# A minibinder against glutamate–tRNA ligase

The starting design was a 90-residue minibinder that laid two helices against glutamate–tRNA ligase from Eggerthellaceae. The target sequence may represent a single domain of the enzyme.

Target: MFDGPNVTLDEKSVAKVLTKEGARADEVLVAVRAILANESNPWECDPLQDACRALTETLDLKAKFIFQPIRVAVTGSQVSPPLFESIELMDRNDVVARIDYTLKTVFNK

Starting design: MRKLKIAKWKGDYYGVYSDGFFQAAFSKKIAESFKKIYAKLFEKYSLEELLERIVADFLLTNGLKEDVKEVAKKLAKEQKKLAEEIKAAQ

This is the structural model for those sequences.
């Protein structure tokens, strides 16, 4: 579930969160990937969450449109344990790989 | 790993318990699928801290602006009420 670089994407979650009109989830995931892949960012729940929250101003999106795509890309579902607390327990490269898989599979990027 | 138990809580919801004390509430499907990760989370976070983080995560996902501590207090109160009802039913 939270082990390794592979994620199984729930089709209903993809439709509702990632491909929903106005979500701009491909833009969100690209920006989030840059934050999570940057080794200068400490791999800690609160700093990572705050860095991603700042995207609300950068992308002019409400917080749920930043965090819902991250949850689906990393866990495969709209429902999970607390997201960034879970991410902190995962390997950085595995999280980035899951985001990359989602961008390729859902957005052809 | 801590001894964690998943048991029925209320209706179709299940609770994650540690040493007989209620720690979190989710549907049966969700509670069973997340047992391992919650065991790790309880190594780092107290019950109160984790309840607040569960609430904060839920509010953020749903775009809701509520006081995290106040909502967490309400969930803790429901936990205590349910525990009393279970004891009274035995």
């Amino acid at each position: 579930m939270f082990d390794g670089p592979n994620v199984t994407l729930d089709e209903k979650s993809v439709a509702k969160v990632l491909t929903k009109e106005g979500a701009r989830a491909d833009e969100v995931l690209v920006a989030v990937r840059a934050i999570l892949a940057n080794e200068s960012n400490p791999w800690e729940c609160d700093p990572l969450q705050d860095a991603c929250r700042a995207l609300t101003e950068t992308l002019d999106l409400k917080a749920k449109f930043i965090f819902q795509p991250i949850r689906v890309a990393v866990t495969g579902s709209q429902v999970s344990p607390p997201l960034f607390e879970s991410i902190e327990l995962m390997d950085r490269n595995d999280v980035v790989a899951r985001i990359d898989y989602t961008l390729k599979t859902v957005f052809n990027k | 790993m801590r001894k964690l138990k998943i048991a029925k809580w209320k209706g179709d919801y299940y609770g994650v318990y540690s040493d007989g004390f209620f720690q979190a509430a989710f549907s049966k499907k969700i509670a069973e699928s997340f047992k391992k990760i919650y065991a790790k989370l309880f190594e780092k976070y107290s019950l109160e801290e984790l309840l607040e983080r569960i609430v904060a995560d839920f509010l953020l996902t749903n775009g809701l602006k509520e006081d995290v501590k106040e909502v967490a207090k309400k969930l803790a109160k429901e936990q205590k009420k349910l525990a009393e009802e279970i004891k009274a039913a035995q």

On the binder's first helix, F34, I37, Y38 and L41 covered a largely nonpolar patch formed by target F2, L89 and the loop from V79 to P82, while binder K44 paired with target E88. On the second helix, I54 rested on target P82, D57 and T61 engaged target R71, and L60 lay against target F67. All structures and binding outcomes described here are model predictions, and experiments might show otherwise.

## 1. Y38R and K44R

With Y38R and K44R, the binder was predicted to underperform the starting design, which was kept. Binder Y38 had lain against target P81 and P82, whereas arginine there found no steady partner. Binder R44 preserved the salt bridge to target E88, but D57 lost its hydrogen bond to the backbone of target L83. Aromatic rings stack well on proline, so losing tyrosine was the likelier cause, although neither replacement was tested alone.

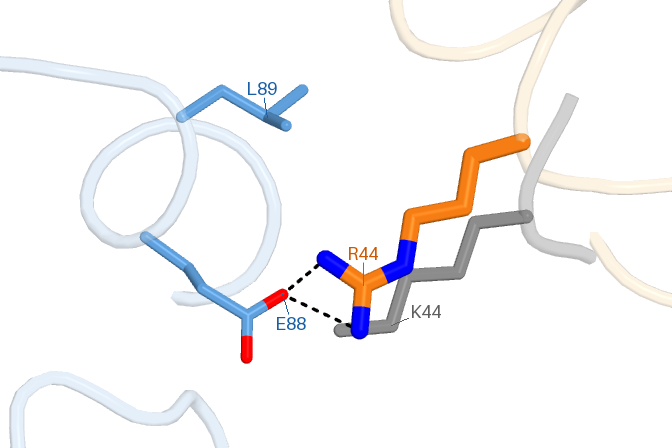
K44R beside target E88 and L89, with the old side chain gray, the new one orange and target residues blue. The close-ups each come from a single predicted structure, whose polar contacts are dashed; only those that persist from model to model count as bonds in the text.

## 2. D57L and T61Y

The D57L and T61Y mutant was expected to be far less able to bind, and was discarded. Binder D57 had formed a salt bridge with target R71, touched P82 and hydrogen-bonded to the L83 backbone. Binder T61 had met target Q68 and hydrogen-bonded to R71. The mutant could not be placed reliably, but leucine cannot make aspartate's polar bonds, and tyrosine may have crowded the site.

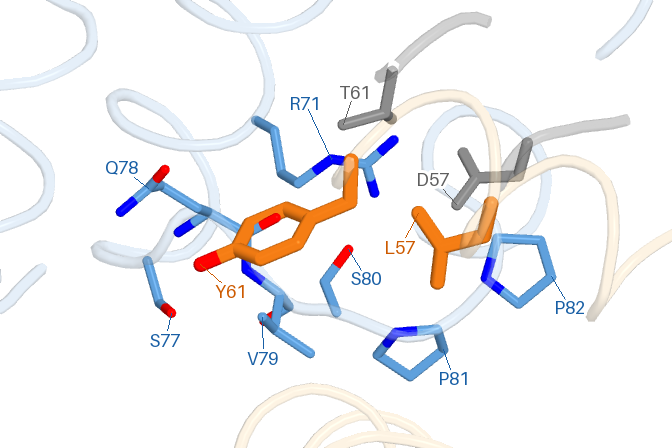
D57L and T61Y laid onto the earlier pose, with target R71 and S77 through P82.

## 3. Y13K and L64K

For Y13K and L64K, the computed call was far better binding, and this mutant became the best design so far. Neither binder position, 13 in the second strand or 64 in a loop, had steady target contact before or after. Elsewhere, binder F34 lost contact with target F2. The contacts did not explain the gain, and neither lysine could be credited alone.

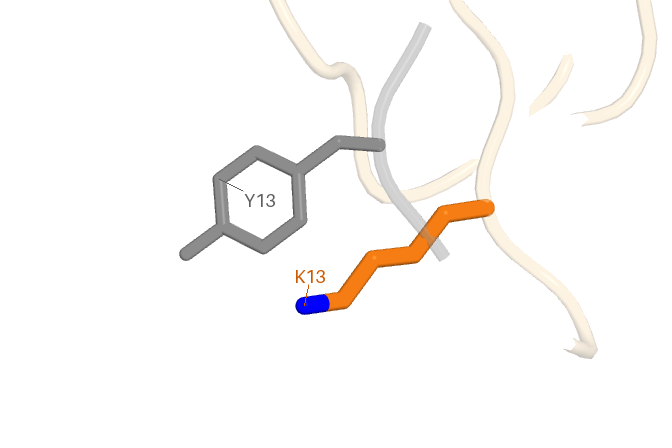
Y13K with the old binder laid onto the new pose and no target residue near enough to draw.

## 4. L41H and D57E

Against the best design so far, the L41H and D57E mutant was predicted to bind far more weakly and was dropped. No reliable pose emerged. Binder L41 had rested on target E85 and L89, where the more polar histidine may have fitted poorly. Glutamate kept the charge of binder D57, but its extra methylene may have prevented it from meeting both target R71 and the L83 backbone.

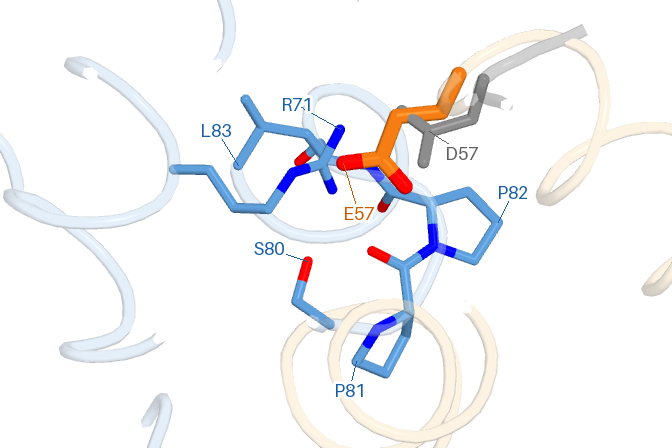
D57E laid onto the earlier pose, with target R71 and S80 through L83.

## 5. F26Y

The predicted consequence of F26Y was strengthened binding, and it was carried forward with both lysines. In this binder loop, phenylalanine had touched target V79, while tyrosine lay against D10 and Q78. Its hydroxyl plausibly suited those more polar neighbors. Binder I30 also gained contact with target D10 and S77, and binder K36 with target F2. In exchange, binder I37 left target L89, and binder R53 lost its salt bridge to target D46.

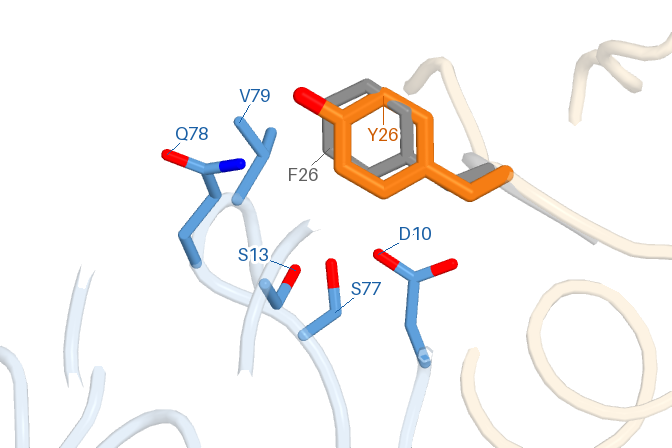
F26Y with the old binder laid onto the new pose, near target D10, Q78 and V79.

## 6. I54L

With I54L, the binder was predicted to perform like the best design so far, so isoleucine stayed. In the second helix, I54 had touched target P82, and leucine reached P81 as well. Either aliphatic shape seemed adequate against these prolines.

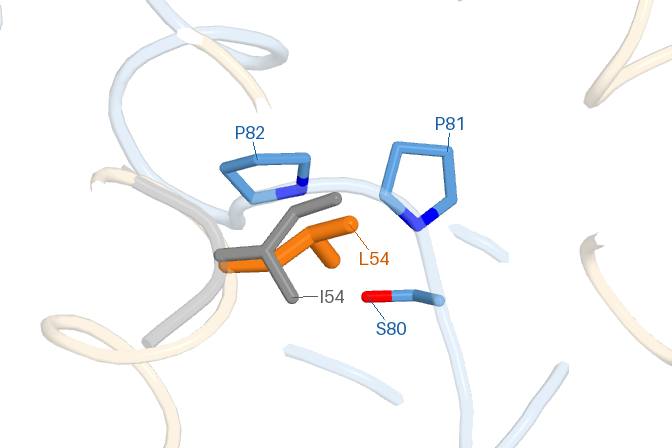
I54L beside target S80, P81 and P82.

## 7. V16I and L60I

V16I and L60I were expected to leave the binder about as able to bind, and were not kept. Position 16, in the binder's second strand, made no steady target contact with either side chain. At binder position 60, isoleucine retained target Q49 and F67 but lost target R53, while binder F34 gained target T75 and S77. Keeping a nonpolar group against F67 may have sufficed.

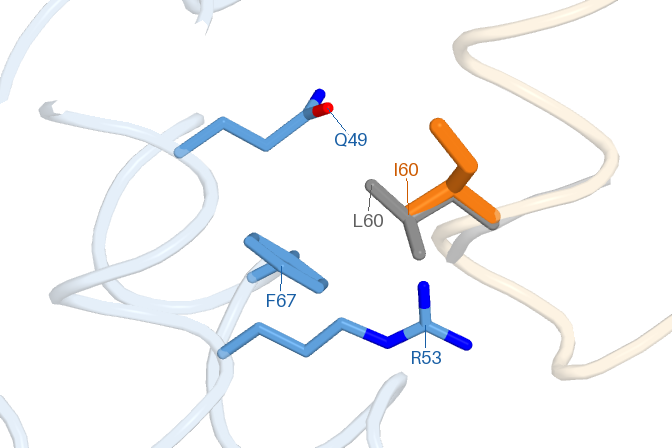
L60I beside target Q49, R53 and F67.

## 8. I37V and N62S

Compared with the best design so far, the I37V and N62S mutant was modelled to bind more weakly and was set aside. The shorter valine held target F2 and P81 but no longer reached S86, and serine lost asparagine's marginal contact with target K64. Binder Y26 also left target D10 and Q78, and binder I30 left D10. Thinner packing may have accounted for the decline, though the two replacements could not be separated.

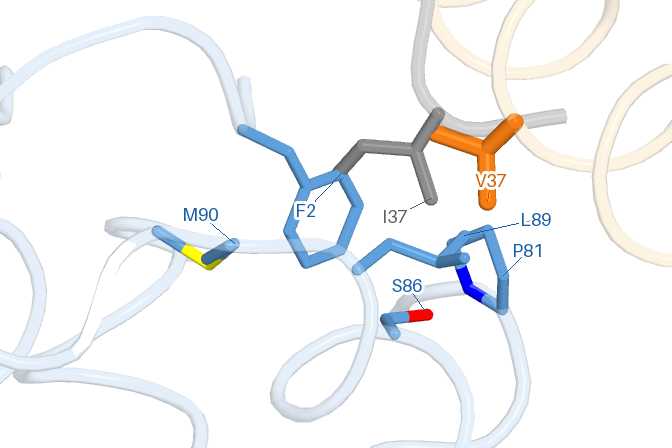
I37V among target F2, P81, S86, L89 and M90.

## 9. K40Q

For K40Q, the computed call was no real difference, and lysine remained. In the first helix, K40 had lain along target F2 and L89, whereas glutamine touched only F2. The lysine had formed no salt bridge to the target, which may explain why its charge was dispensable.

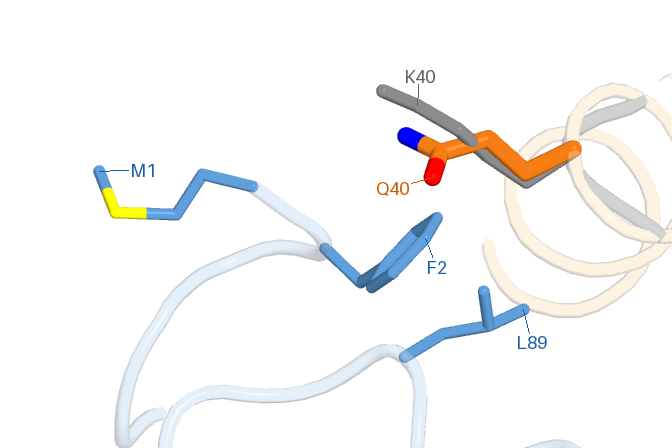
K40Q beside target M1, F2 and L89.

## 10. Q23L and K44Q

The predicted consequence of Q23L and K44Q was greatly weakened binding, and both were dropped. Binder Q23, in the third strand, had grazed target V79 through P81, but leucine made no steady contact. Binder Q44 only brushed target E88 and L89, losing the salt bridge. Binder Y26 also moved from target D10 and Q78 to V79 and S80. The missing charge pair was a plausible cause, but Q23L may have contributed.

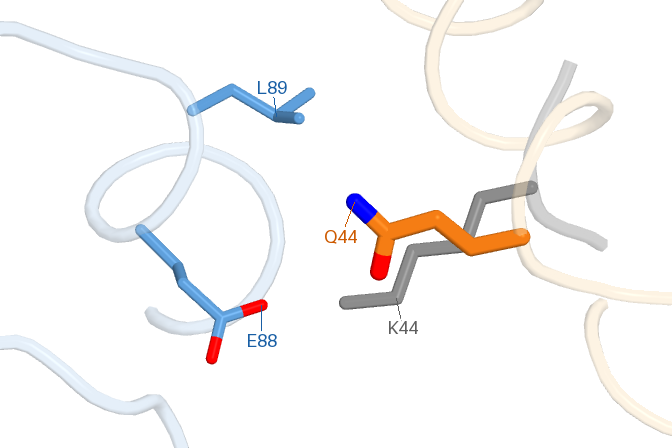
K44Q beside target E88 and L89.

## 11. D57W

With D57W, the binder was predicted to fall far short of the best design so far, so aspartate stayed. Tryptophan settled against target F67, L83 and F84, giving up the salt bridge to R71 and the hydrogen bond to the L83 backbone. This single replacement suggested that added nonpolar contact could not make up for a small, well-placed carboxylate.

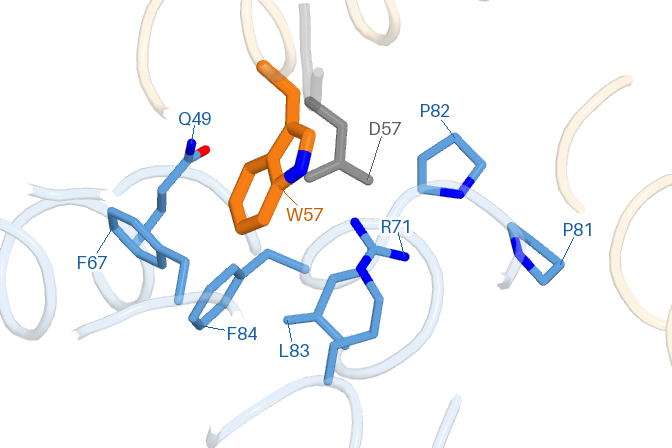
D57W among target F67, R71 and P81 through F84.

## 12. K28E

K28E was expected to leave the binder about as able to bind, and was not adopted. This first-helix position had no steady target contact with either residue, which probably explains its tolerance of a reversed charge.

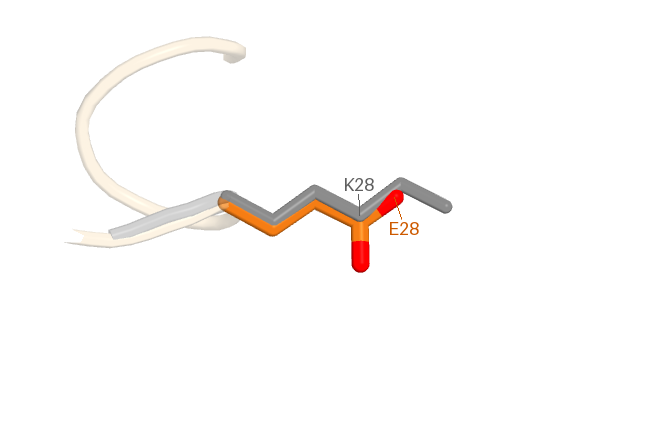
K28E, with no target residue near enough to draw.

## 13. L60V

For L60V, the modelled call was essentially no difference, and leucine was kept. Like isoleucine earlier, valine retained target Q49 and F67 while losing target R53. This part of the second helix apparently accepted aliphatic side chains of differing size and branching.

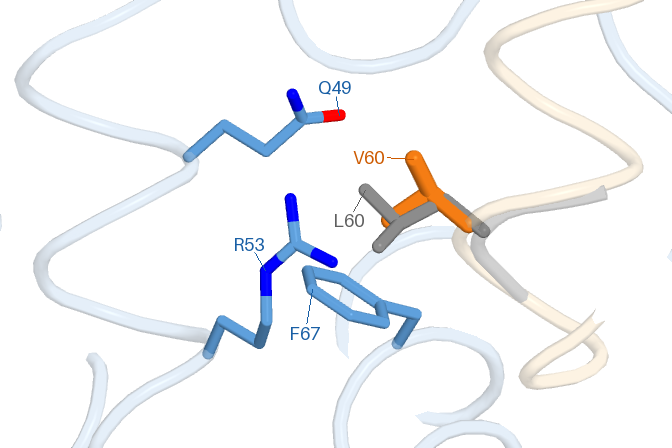
L60V beside target Q49, R53 and F67.

## 14. N62H

The N62H mutant and the best design so far were predicted to bind about equally, so asparagine remained. Both side chains merely skimmed target K64 from the second helix, suggesting a peripheral position with little to gain from a ring.

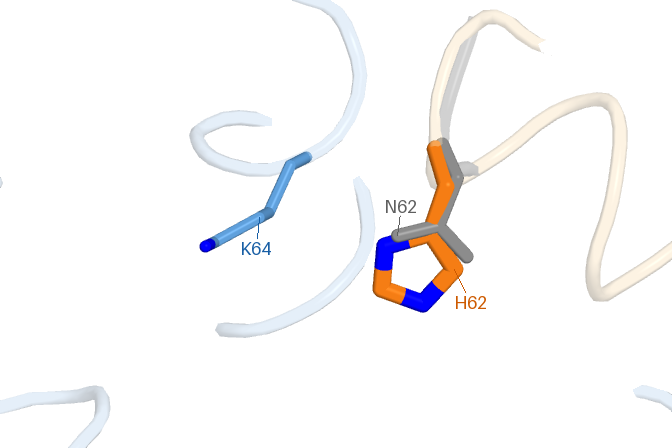
N62H beside target K64.

## 15. R53I

The computed consequence of R53I was roughly preserved binding, and it was not carried forward. Isoleucine kept binder R53's packing against target P82 and E85 but could not form its salt bridge with E85. Binder L41 and Y45 also lost contact with that glutamate. The charge pair evidently added little overall, perhaps because water competed for both partners.

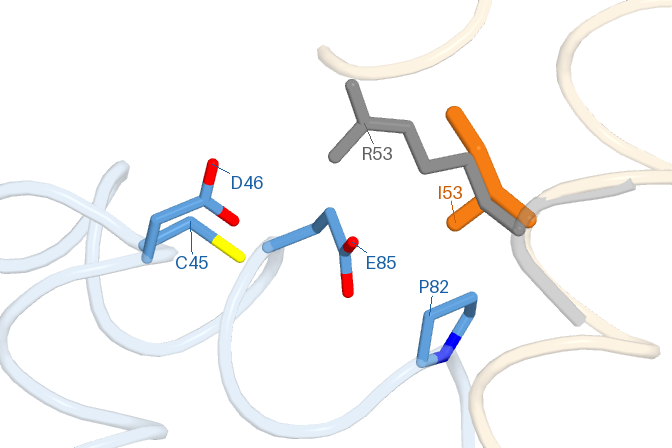
R53I beside target C45, D46, P82 and E85.

## 16. I30M and I37T

With I30M and I37T, the binder was predicted to perform like the best design so far, which was retained. In the first helix, methionine lost target D10 and only grazed S77, while threonine kept target P81 but lost F2 and S86. Binder Y26 traded target D10 and Q78 for V79, and binder K36 lost its salt bridge to target D3. The contacts did not explain why so little changed, which cautioned against blaming mutant 8 on a smaller residue 37 alone.

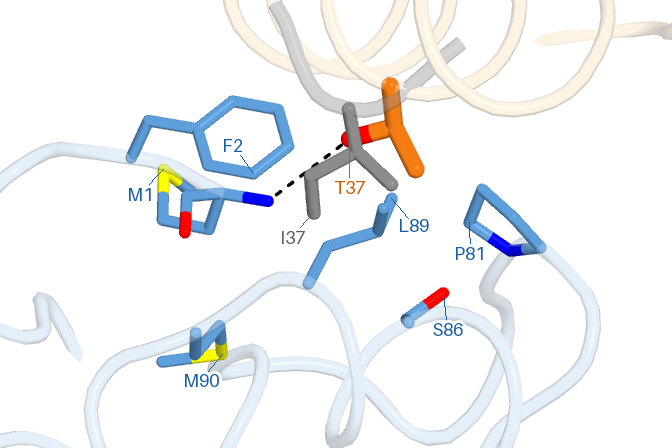
I37T among target F2, P81, S86 and L89.

## 17. K36I and Y38D

K36I and Y38D were expected to leave the binder far less able to bind, and were discarded. The pose shifted. Binder K36 had touched target F2 and paired with D3, whereas isoleucine lay on V79 through P81. Aspartate at binder position 38 met target F2 in place of the two prolines. As in mutant 1, a charged residue seemed a poor substitute for the ring, though the lost salt bridge may also have mattered.

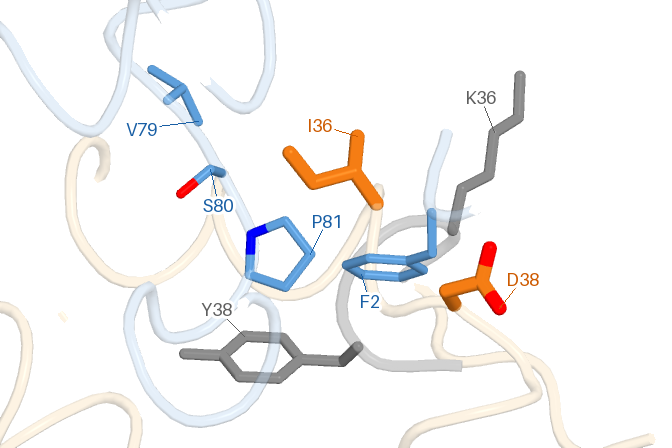
K36I and Y38D with the old binder laid onto the new pose, near target F2, V79, S80 and P81.

## 18. L41E and D57Y

For L41E and D57Y, the computed call was far worse binding, and neither was kept. The mutant had no dependable placement. Glutamate at binder position 41 would have put a negative charge beside target E85 and nonpolar L89, while tyrosine removed the carboxylate that had paired with target R71. Either could have disrupted the interface.

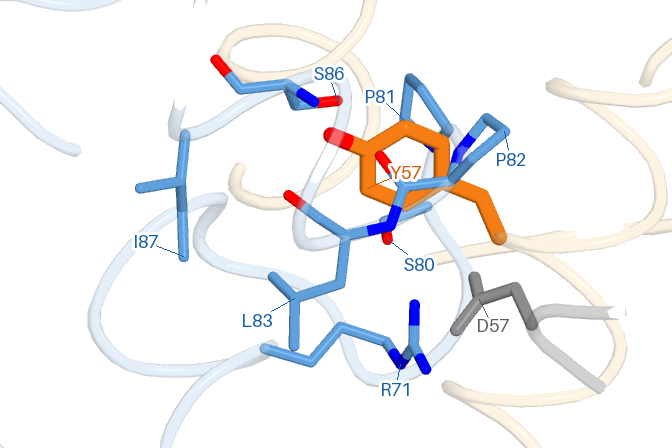
D57Y laid onto the earlier pose, with target R71, S80 through L83, S86 and I87.

## The final design and what the target wants

The best design overall was mutant 5, which carried Y13K, F26Y and L64K. It was predicted to bind far better than the start, with a confidently modelled interface.

Final design: MRKLKIAKWKGDKYGVYSDGFFQAAYSKKIAESFKKIYAKLFEKYSLEELLERIVADFLLTNGKKEDVKEVAKKLAKEQKKLAEEIKAAQ

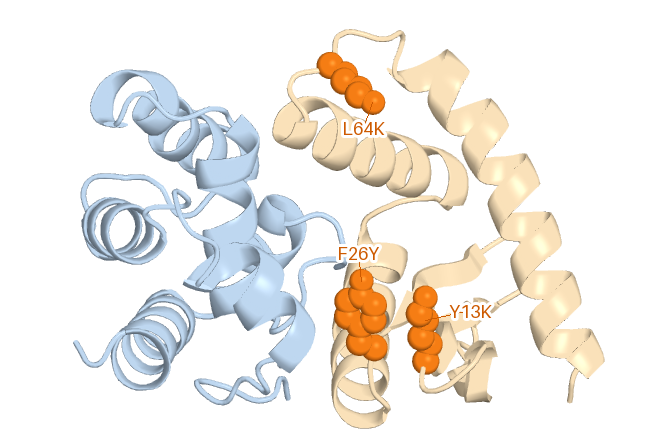
The final complex, with the target pale blue, the binder pale orange and side chains that differ from the start as orange spheres.

The predictions favor a binder that covers the target's P81 and P82 with nonpolar side chains and places a short carboxylate beside them. Binder D57 supplied that group, linking target R71 and the L83 backbone, with T61 also bonding to R71. Every mutant lacking D57 was predicted to bind far worse, although only tryptophan was tested alone. Binder F34, I37, Y38, L50 and I54 covered the prolines, and L41 extended the packing to target L89.

Around this center, the predictions favor tyrosine over phenylalanine at binder position 26, near target D10 and Q78. They also favor the lysine pair at binder positions 13 and 64, for reasons the contacts left open, and more tentatively a positive residue at 44 facing target E88. Binder positions 54 and 60 accepted other aliphatic residues, and 28, 40 and 53 did not need their positive charge.

The clearest thing to avoid is replacing binder D57. On the less direct evidence of paired replacements, the predictions also disfavor a charged residue in place of Y38, a polar or acidic one in place of L41, and a neutral one in place of K44.